Client: The target is the C2 B9-type domain of human B9 domain-containing protein 2.

Target sequence: AEVHVIGQIIGASGFSESSLFCKWGIHTGAAWKLLSGVREGQTQVDTPQIGDMAYWSHPIDLHFATKGLQGWPRLHFQVWSQDSFGRCQLAGYGFCHVPSSPGTHQLACPTWRPLGS

Starting minibinder: MSKEERVNKVLQLIYARAVSIIKKIAKEIGEKSESPKIAAIKVETMKKLEEKDKGSGKSPIILFLIIIKN

The two are predicted to dock like this:
């Protein structure tokens, strides 16, 4: 079977840090093969103007082949902050499963802070 | 261009890409693009982000899981 995963990472909310960017990846089980696209990437930096919402509008366009439902794709992401000296700190991380039904889905993926922060 | 306009522009490109893929798949399996299955996918795709992410409060992500083929 073939699955198309097409969408965007709109942004992130709830972070007090300025100058945020996101590193993301799609992880799948062994029965899944990537036919086209790049399964990982990094957004540009965005500085929330009002409130705590960073906006990236980062597209994802992937095409997989699979023999079954085991190892369904998961979107992994890391939210990073960048200070005025260009040093980067991990602000949060998380994951979501790609929805298993065809159609348009709007997802809100939770994040966790790194331990010891 | 505002950040919201950029989100909407990217969303429109995503929808156009999704429609193109749906049409190719429908042709391959002999279904017309206006079949009930294809029409339902097009309606869901066109609902857009007008239904704002009011209830989530997290990192809103829009993913199109277009079609699973056997």
């Amino acid at each position: 079977a073939e699955v198309h995963v097409i969408g965007q990472i709109i942004g992130a909310s709830g972070f007090s840090e300025s100058s945020l960017f996101c590193k993301w990846g799609i992880h799948t089980g062994a029965a899944w093969k990537l036919l086209s696209g790049v399964r990982e990437g990094q957004t540009q930096v965005d500085t929330p103007q009002i409130g705590d919402m960073a906006y990236w509008s980062h597209p994802i366009d992937l095409h997989f082949a699979t023999k079954g439902l085991q190892g369904w794709p998961r979107l992994h992401f890391q939210v990073w902050s960048q200070d005025s000296f260009g040093r980067c700190q991990l602000a949060g991380y998380g994951f979501c499963h790609v929805p298993s039904s065809p159609g348009t889905h709007q997802l809100a993926c939770p994040t966790w802070r790194p331990l010891g922060s | 261009m505002s950040k919201e306009e950029r989100v909407n522009k990217v969303l429109q490109l995503i929808y156009a890409r999704a429609v193109s893929i749906i049409k190719k798949i429908a042709k391959e399996i002999g279904e017309k693009s206006e079949s009930p299955k294809i029409a339902a996918i097009k309606v869901e795709t066109m609902k857009k982000l007008e239904e704002k992410d009011k209830g989530s409060g997290k990192s809103p992500i829009i993913l199109f899981l277009i079609i699973i083929k056997n």

Consultant: Nothing here is measured; every structure and every effect on binding is a model's prediction.

Client: The first round is Arg17→Lys + Lys58→Leu + Ile61→Val. In the binder, Arg17 on helix 1 contacts target Ile6 and forms a salt bridge with target Asp61, loop residue Lys58 has no steady partner, and strand residue Ile61 grazes the target. True or false: this variant is predicted to bind less tightly than the start.

Consultant: True, it is predicted to bind less tightly, so the start remains the incumbent. No reliable pose emerges to explain why.

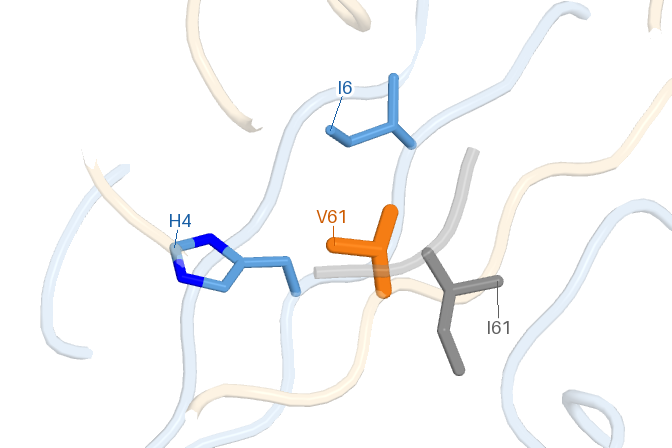
Ile61→Val near target His4 and Ile6, binders superimposed, with the old side chain gray, the new one orange and target residues blue. Throughout, dashed lines are the polar contacts of just the one model drawn; the text follows the consensus of the predictions, so the two can differ.

Client: Could Ile21→Val + Glu44→Pro give a tighter modelled hold? Ile21, on helix 1, rests against target His4 and Ile6; binder loop residue Glu44 has no lasting contact.

Consultant: Yes, a far tighter predicted hold, and both changes carry forward. The pose shifts: Val21 keeps target His4, and Pro44 meets target Thr104. Proline may stiffen the loop, though either change could be responsible.

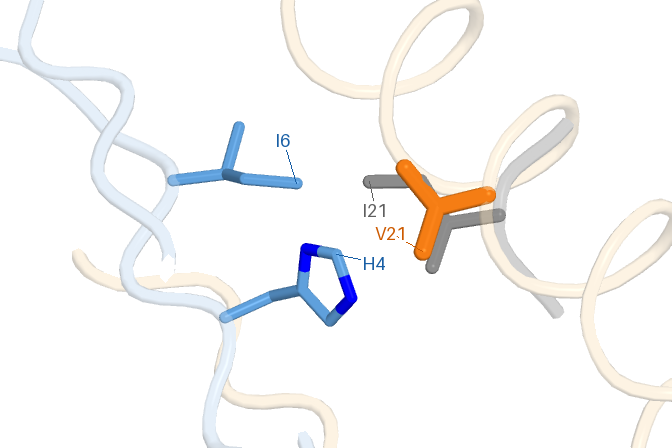
Ile21→Val beside target His4 and Ile6.

Client: Is Ile62→Leu + Ile67→Asn expected to bind less well than the incumbent? Both strand residues pair with the target's backbone, and Ile62 also nestles against target Ile9, Leu75 and Cys109.

Consultant: Yes, far less well in the prediction, with no dependable pose. Both changes remove beta-branched side chains, which generally suit strands, so the pairing may suffer.

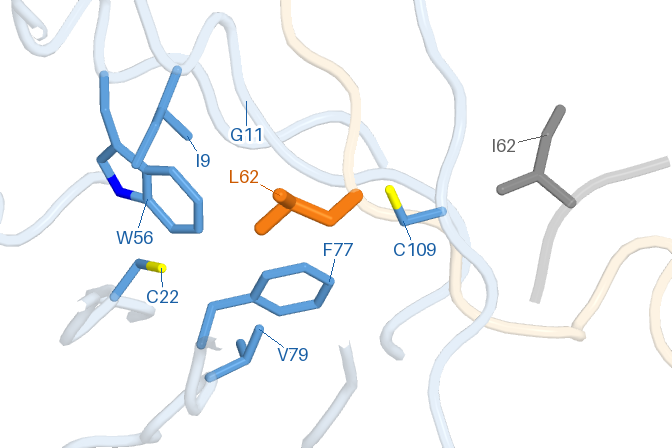
Ile62→Leu, binders superimposed, near target Ile9, Phe77 and Cys109.

Client: Characterise the computed effect of Lys58→Tyr + Phe64→Leu. Lys58 touches target Gly14 and Phe15, near the target's similarly charged Arg113. Strand residue Phe64 contacts target Val5, Leu75, Val98, Pro99 and Leu107.

Consultant: Neutral: predicted binding is about the same, and the incumbent stays. Tyr58 leans on target Arg113, while Leu64 packs only against target Val5 and Val98. Relief of repulsion may offset lost packing.

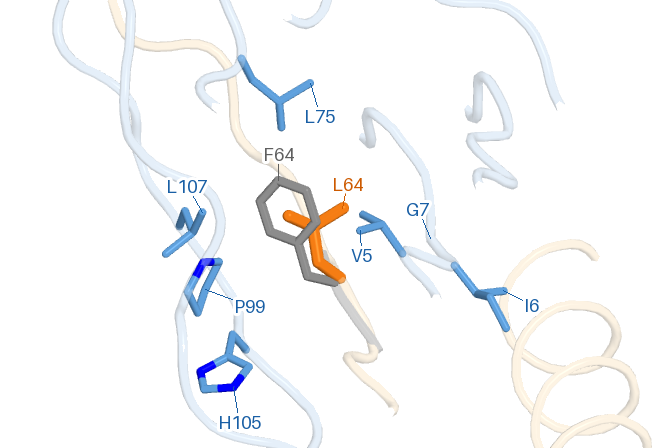
Phe64→Leu among target Val5, Leu75, Pro99 and Leu107.

Client: Is Val10→Met + Ile14→Val + Lys69→Phe predicted to bind more tightly or more loosely? On helix 1, Val10 touches target Gln8, and Ile14 covers target Ile6, Gly7 and Gln8. Near the strand's end, Lys69 pairs with target Glu2.

Consultant: More tightly, as modelled, making this the incumbent. In a shifted pose, Met10 adds target Pro59, Val14 keeps target Ile6 and Gly7, and Phe69 settles among target Val3, Trp72, Ser101 and Pro102. That largely nonpolar patch plausibly suits a ring better than a charge, though no change is isolated.

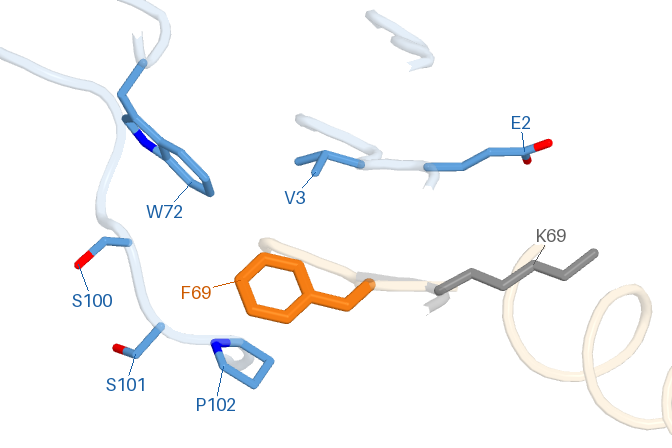
Lys69→Phe with target Glu2, Val3, Trp72 and Pro102.

Client: Next is Val7→Ala + Asp53→Leu. Val7, on helix 1, touches target Ile10; Asp53, on helix 3, brushes target Ser13 and Met53. True or false: this is expected to bind less tightly than the incumbent.

Consultant: False; it is predicted to bind more tightly, and both changes are kept. Ala7 meets target Tyr55, and Leu53 lies against target Leu107 and Ala108. Replacing a barely engaged charge with nonpolar packing may contribute.

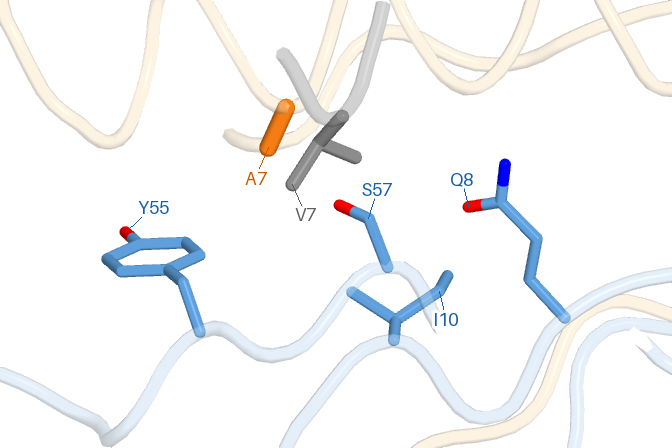
Val7→Ala near target Gln8, Ile10, Tyr55 and Ser57.

Client: Could Ile61→Lys + Leu63→Phe + Phe64→Leu tighten the predicted hold? Along the strand, Ile61 contacts target Phe77, Val79 and Thr111; Leu63, target Ile9, Phe77 and Leu107; and Phe64 now target Ile10, Thr104 and Gln106.

Consultant: No, the computed hold is slightly looser. The strand slides: Lys61 pairs with target Ser13, Phe63 moves toward target Ile10 and Met53, and Leu64 inherits Leu63's partners. Keeping a leucine there may limit the cost.

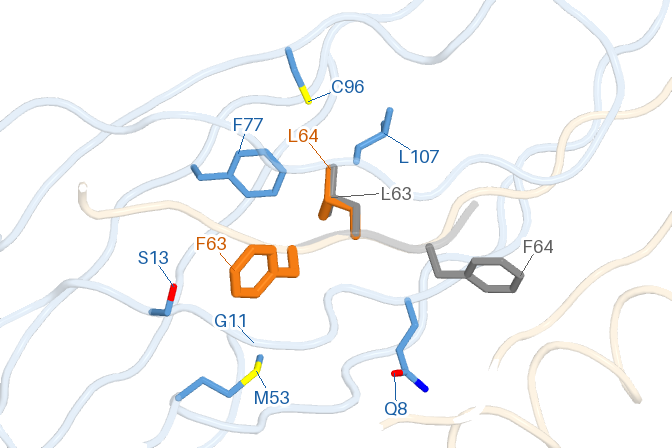
Leu63→Phe + Phe64→Leu with target Met53, Phe77 and Leu107.

Client: Is Met46→Glu + Ser59→Tyr + Ile61→Trp computed to bind less well? Met46, on helix 3, covers target Ile10, Met53 and Tyr55. Loop residue Ser59 hydrogen-bonds to target Gly14, and Ile61 sits against target Phe77 and Val79.

Consultant: Yes, far less well by prediction, and no trustworthy pose results. Charge against a nonpolar patch or crowding by the rings could be responsible.

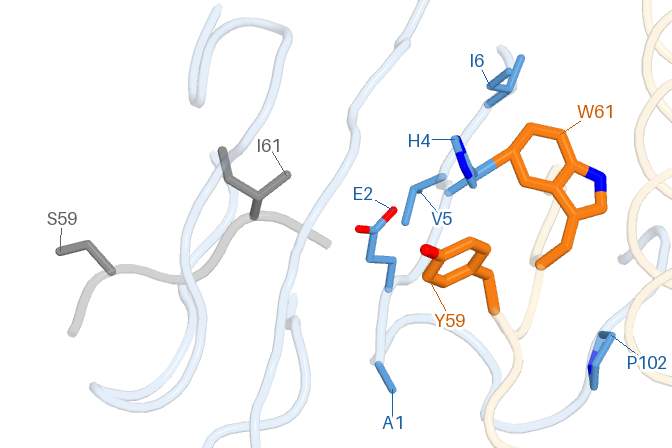
Ile61→Trp + Ser59→Tyr, binders superimposed, near target Glu2, His4 and Ile6.

Client: What is the predicted effect of Val14→Ile + Leu63→Phe? Val14 lies over target Ile6, Gly7 and Gln8, and Leu63 against target Ile9, Phe77 and Leu107.

Consultant: Strongly unfavourable: modelled binding suffers. The binder adopts a different pose, with Ile14 on target Gly103 and Phe63 on target Ile6, Gly7 and Thr104. The added bulk may fit the earlier arrangement poorly.

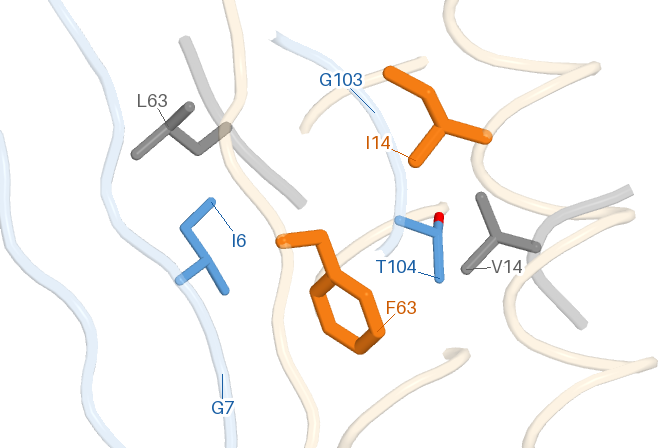
Leu63→Phe + Val14→Ile, binders superimposed, with target Ile6, Gly7, Gly103 and Thr104.

Client: Is the modelled hold of Val14→Ile + Leu65→Val tighter or looser? Val14 has those same partners, and strand residue Leu65 touches target Val5 and pairs with target His105.

Consultant: Far looser, in the prediction. Yet Ile14 keeps its partners, and Val65 keeps its own while adding target Pro99. Nearby contacts on helix 1 rearrange, but the contacts do not readily explain so large a drop.

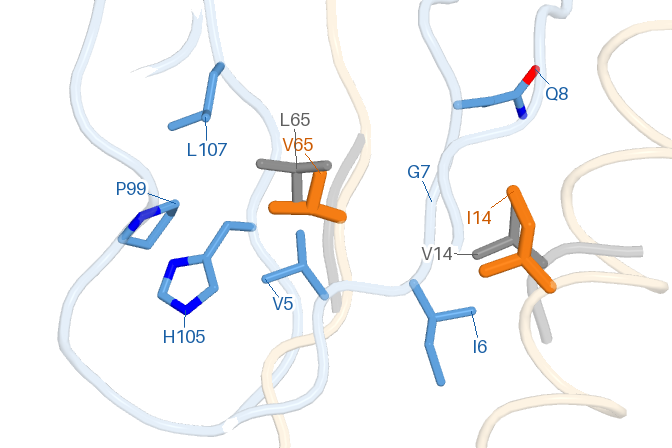
Leu65→Val + Val14→Ile with target Val5, Ile6, Gln8 and Pro99.

Client: Consider Met10→Val + Phe69→Lys. Met10 contacts target Gln8 and Ser57, and Phe69 occupies the patch around target Trp72. True or false: this is predicted to bind less tightly.

Consultant: True, it is expected to bind far less tightly, with no reliable placement. Restoring these starting residues suggests that at least one of Met10 and Phe69 matters considerably.

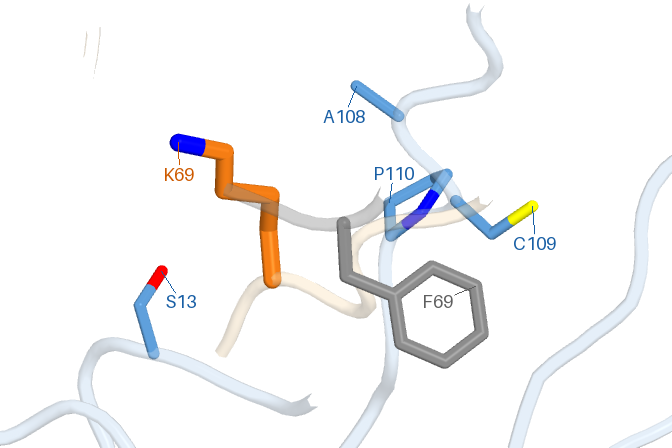
Phe69→Lys, binders superimposed, near target Ser13, Ala108, Cys109 and Pro110.

Client: Could Ser20→Glu + Leu49→Ile give a tighter computed hold? Ser20, on helix 1, lacks a steady partner; Leu49, on helix 3, skims target Ile10 and Gln106.

Consultant: Yes, a slightly tighter predicted hold, and this becomes the incumbent. Glu20 remains unengaged, while binder Ile49 and Lys52 both rest on target Gln106. Helix 3 may sit a little more snugly.

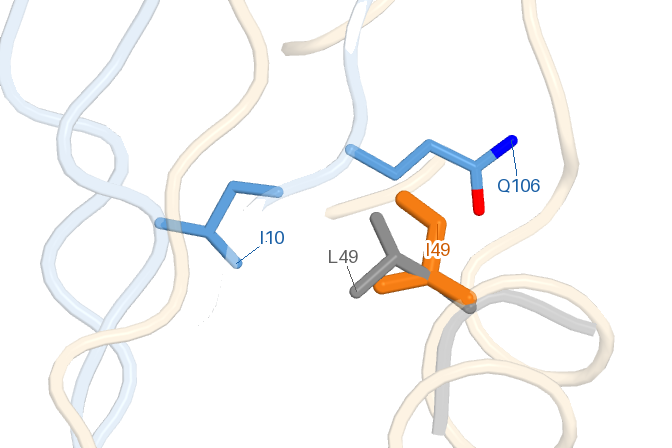
Leu49→Ile beside target Ile10 and Gln106.

Client: Is Glu34→Pro + Lys48→Glu + Glu50→Leu expected to bind less well? Loop residue Glu34 makes no stable contact. On helix 3, Lys48 grazes target Gln106, and Glu50 hydrogen-bonds to target Tyr55.

Consultant: No, it is computed to bind slightly better, and all three carry forward. Leu50 takes over contact with target Met53 from binder Met46, while Pro34 and Glu48 add no contacts. Leucine plausibly suits that nonpolar neighbour, though loop stiffening could also contribute.

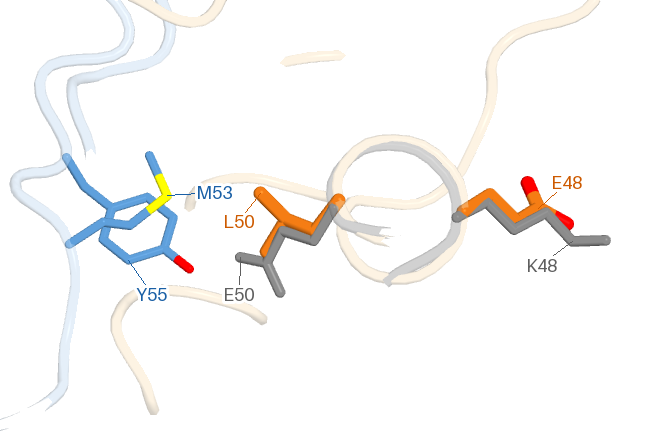
Glu50→Leu + Lys48→Glu with target Met53 and Tyr55.

Client: Characterise the modelled effect of Ser59→Gln + Ile62→Ala + Phe69→Met. Ser59 contacts target Gly14, Phe15 and Thr111; Ile62 now covers target Ile10, Gly11, Met53 and Ala108; Phe69 lies by target Trp72.

Consultant: Neutral: predicted binding hardly moves, so the incumbent stays. Gln59 hydrogen-bonds to target Arg113, Ala62 keeps its backbone pairing with less packing, and Met69 still reaches target Trp72. Gains and losses may cancel.

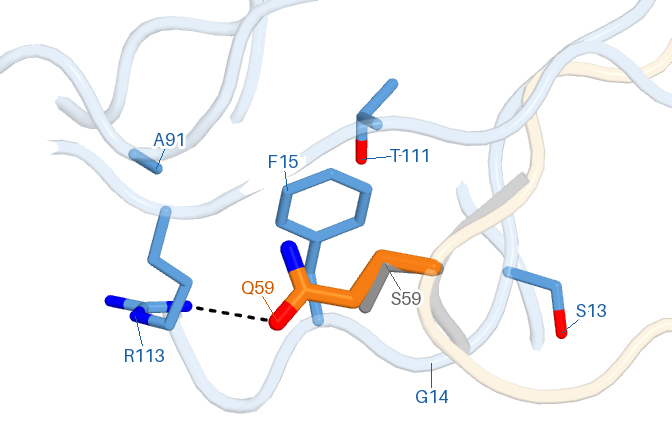
Ser59→Gln near target Phe15, Thr111 and Arg113.

Client: Is Lys58→Trp + Leu65→Asn + Ile66→Tyr predicted to bind more tightly or more loosely? Lys58 now only brushes target Thr111, Leu65 touches target Val5, and strand residue Ile66 pairs with target Ile6 and touches target Thr104.

Consultant: Far more loosely, as modelled. The pose shifts: Trp58 meets target Ala108 through Pro110, Asn65 hydrogen-bonds to target Pro99, Ser101 and His105, and Tyr66 pairs with target His4. The new polar bonds may not repay the lost nonpolar packing.

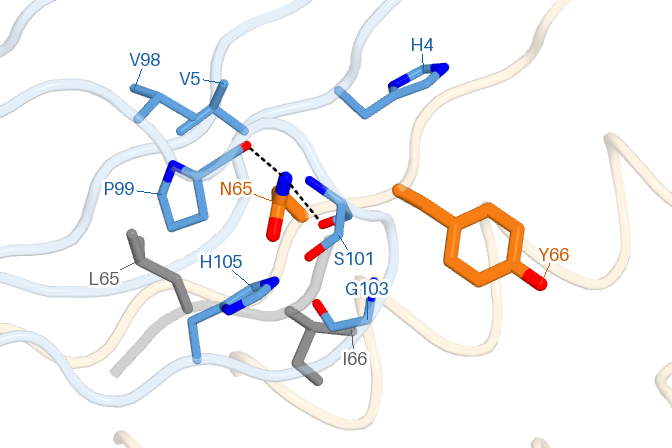
Leu65→Asn + Ile66→Tyr, binders superimposed, with target His4, Val5, Pro99 and His105.

Client: Take Pro36→Ala + Glu48→Gln + Ile66→Thr. Pro36, on helix 2, has no regular partner, Glu48 skims target Gln106, and Ile66 engages target Ile6 and Thr104. True or false: this is computed to bind less tightly.

Consultant: True, far less tightly by prediction. Ala36 and Gln48 make no steady contacts, and Thr66 keeps its pairing and hydrogen-bonds to target Thr104. Elsewhere, binder Lys3 loses its salt bridge to target Asp46. That may contribute, but the responsible change is unclear.

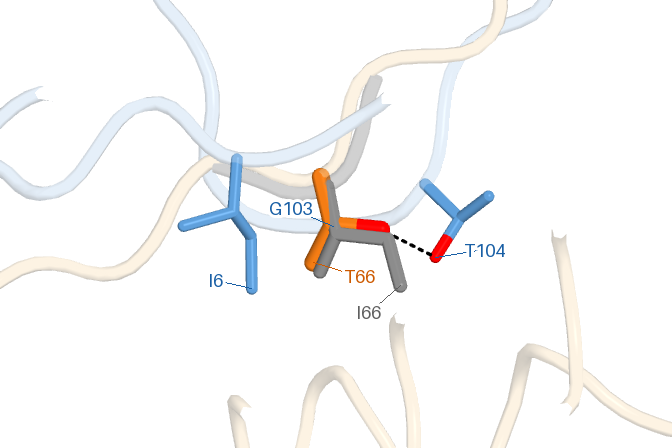
Ile66→Thr beside target Ile6, Gly103 and Thr104.

Client: Could Pro60→Trp + Leu63→Trp + Asn70→Ala tighten the modelled hold? Loop residue Pro60 pairs with target Ser13, Leu63 contacts target Ile9, Phe77 and Leu107, and the binder's terminal Asn70 pairs with target Glu2.

Consultant: No, the predicted hold is far looser. In a different pose, Trp60 grazes target Glu2 and His4, Trp63 takes the patch around target Trp72, and Ala70 pairs with target Cys109 and Thr111. The strand appears reversed, perhaps because the tryptophans cannot fit the earlier sites.

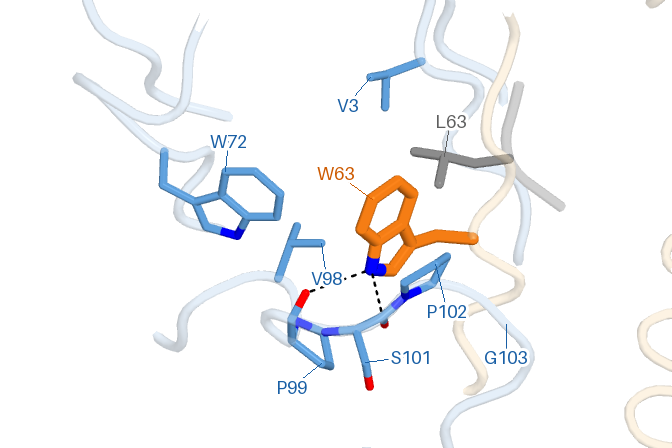
Leu63→Trp, binders superimposed, among target Val3, Trp72, Val98 and Pro102.

Client: Is Ile41→Leu + Ile61→Leu + Leu63→Phe predicted to bind less well? Loop residue Ile41 scarcely reaches target Thr104, while binder Ile61 and Leu63 share the surface around target Phe77.

Consultant: No, about as well in the model, and the incumbent stays. Leu41 has no steady contact, Leu61 pairs with target Ile10 and Gly11, and Phe63 with target Gln8. The strand apparently slides into a comparable alignment.

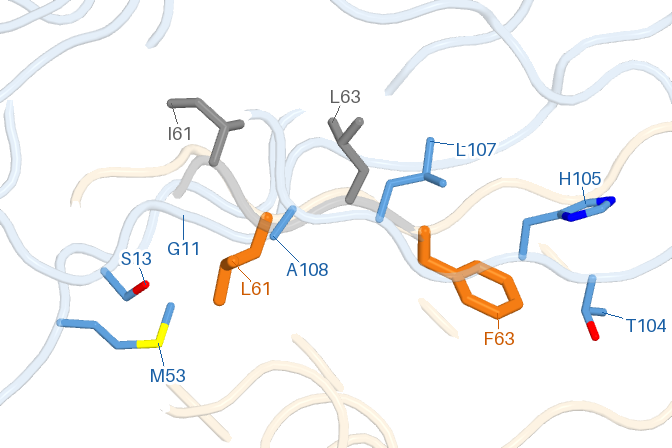
Ile61→Leu + Leu63→Phe with target Gly11, Met53, Thr104 and Ala108.

Client: Which design ranks best overall?

Consultant: The incumbent from round thirteen, predicted to bind far better than the start. It carries Val7→Ala + Val10→Met + Ile14→Val + Ser20→Glu + Ile21→Val + Glu34→Pro + Glu44→Pro + Lys48→Glu + Leu49→Ile + Glu50→Leu + Asp53→Leu + Lys69→Phe.

Its sequence: MSKEERANKMLQLVYARAVEVIKKIAKEIGEKSPSPKIAAIKVPTMKEILEKLKGSGKSPIILFLIIIFN

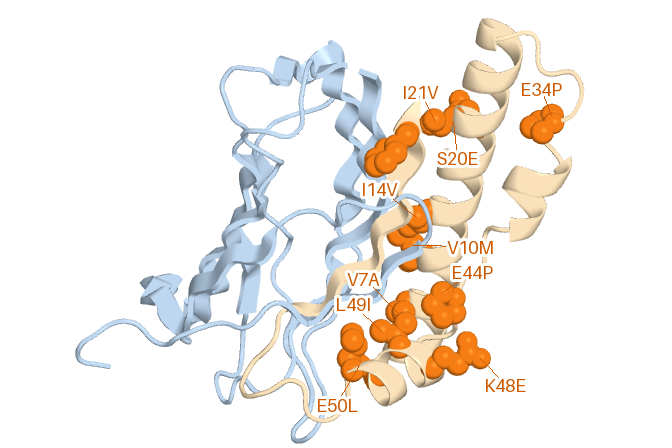
The whole final complex, target pale blue and binder pale orange, with side chains that differ from the start as orange spheres.

Client: What does this target want from a binder?

Consultant: The predictions favour a nonpolar strand at binder positions 61 to 69 that pairs with target backbone along both edges. Its Ile61 and Leu63 cover the surface around target Phe77, Leu65 and Ile67 meet target Val5, and Phe69 reaches target Trp72, where methionine also appears tolerable.

On helix 1, they favour compact side chains at 7, 14 and 21, methionine at 10, and positive charges at 3 and 17 facing target Asp46 and Asp61. Proline at 44 and nonpolar residues at 46, 49, 50 and 53 cover target Ile10, Met53, Tyr55 and Gln106 through Ala108.

They argue against polar replacements at binder positions 65 to 67, charge at 46 or 69, isoleucine at 14, and tryptophan around the strand's start. Because the changes come in groups, each preference at a single position remains an inference.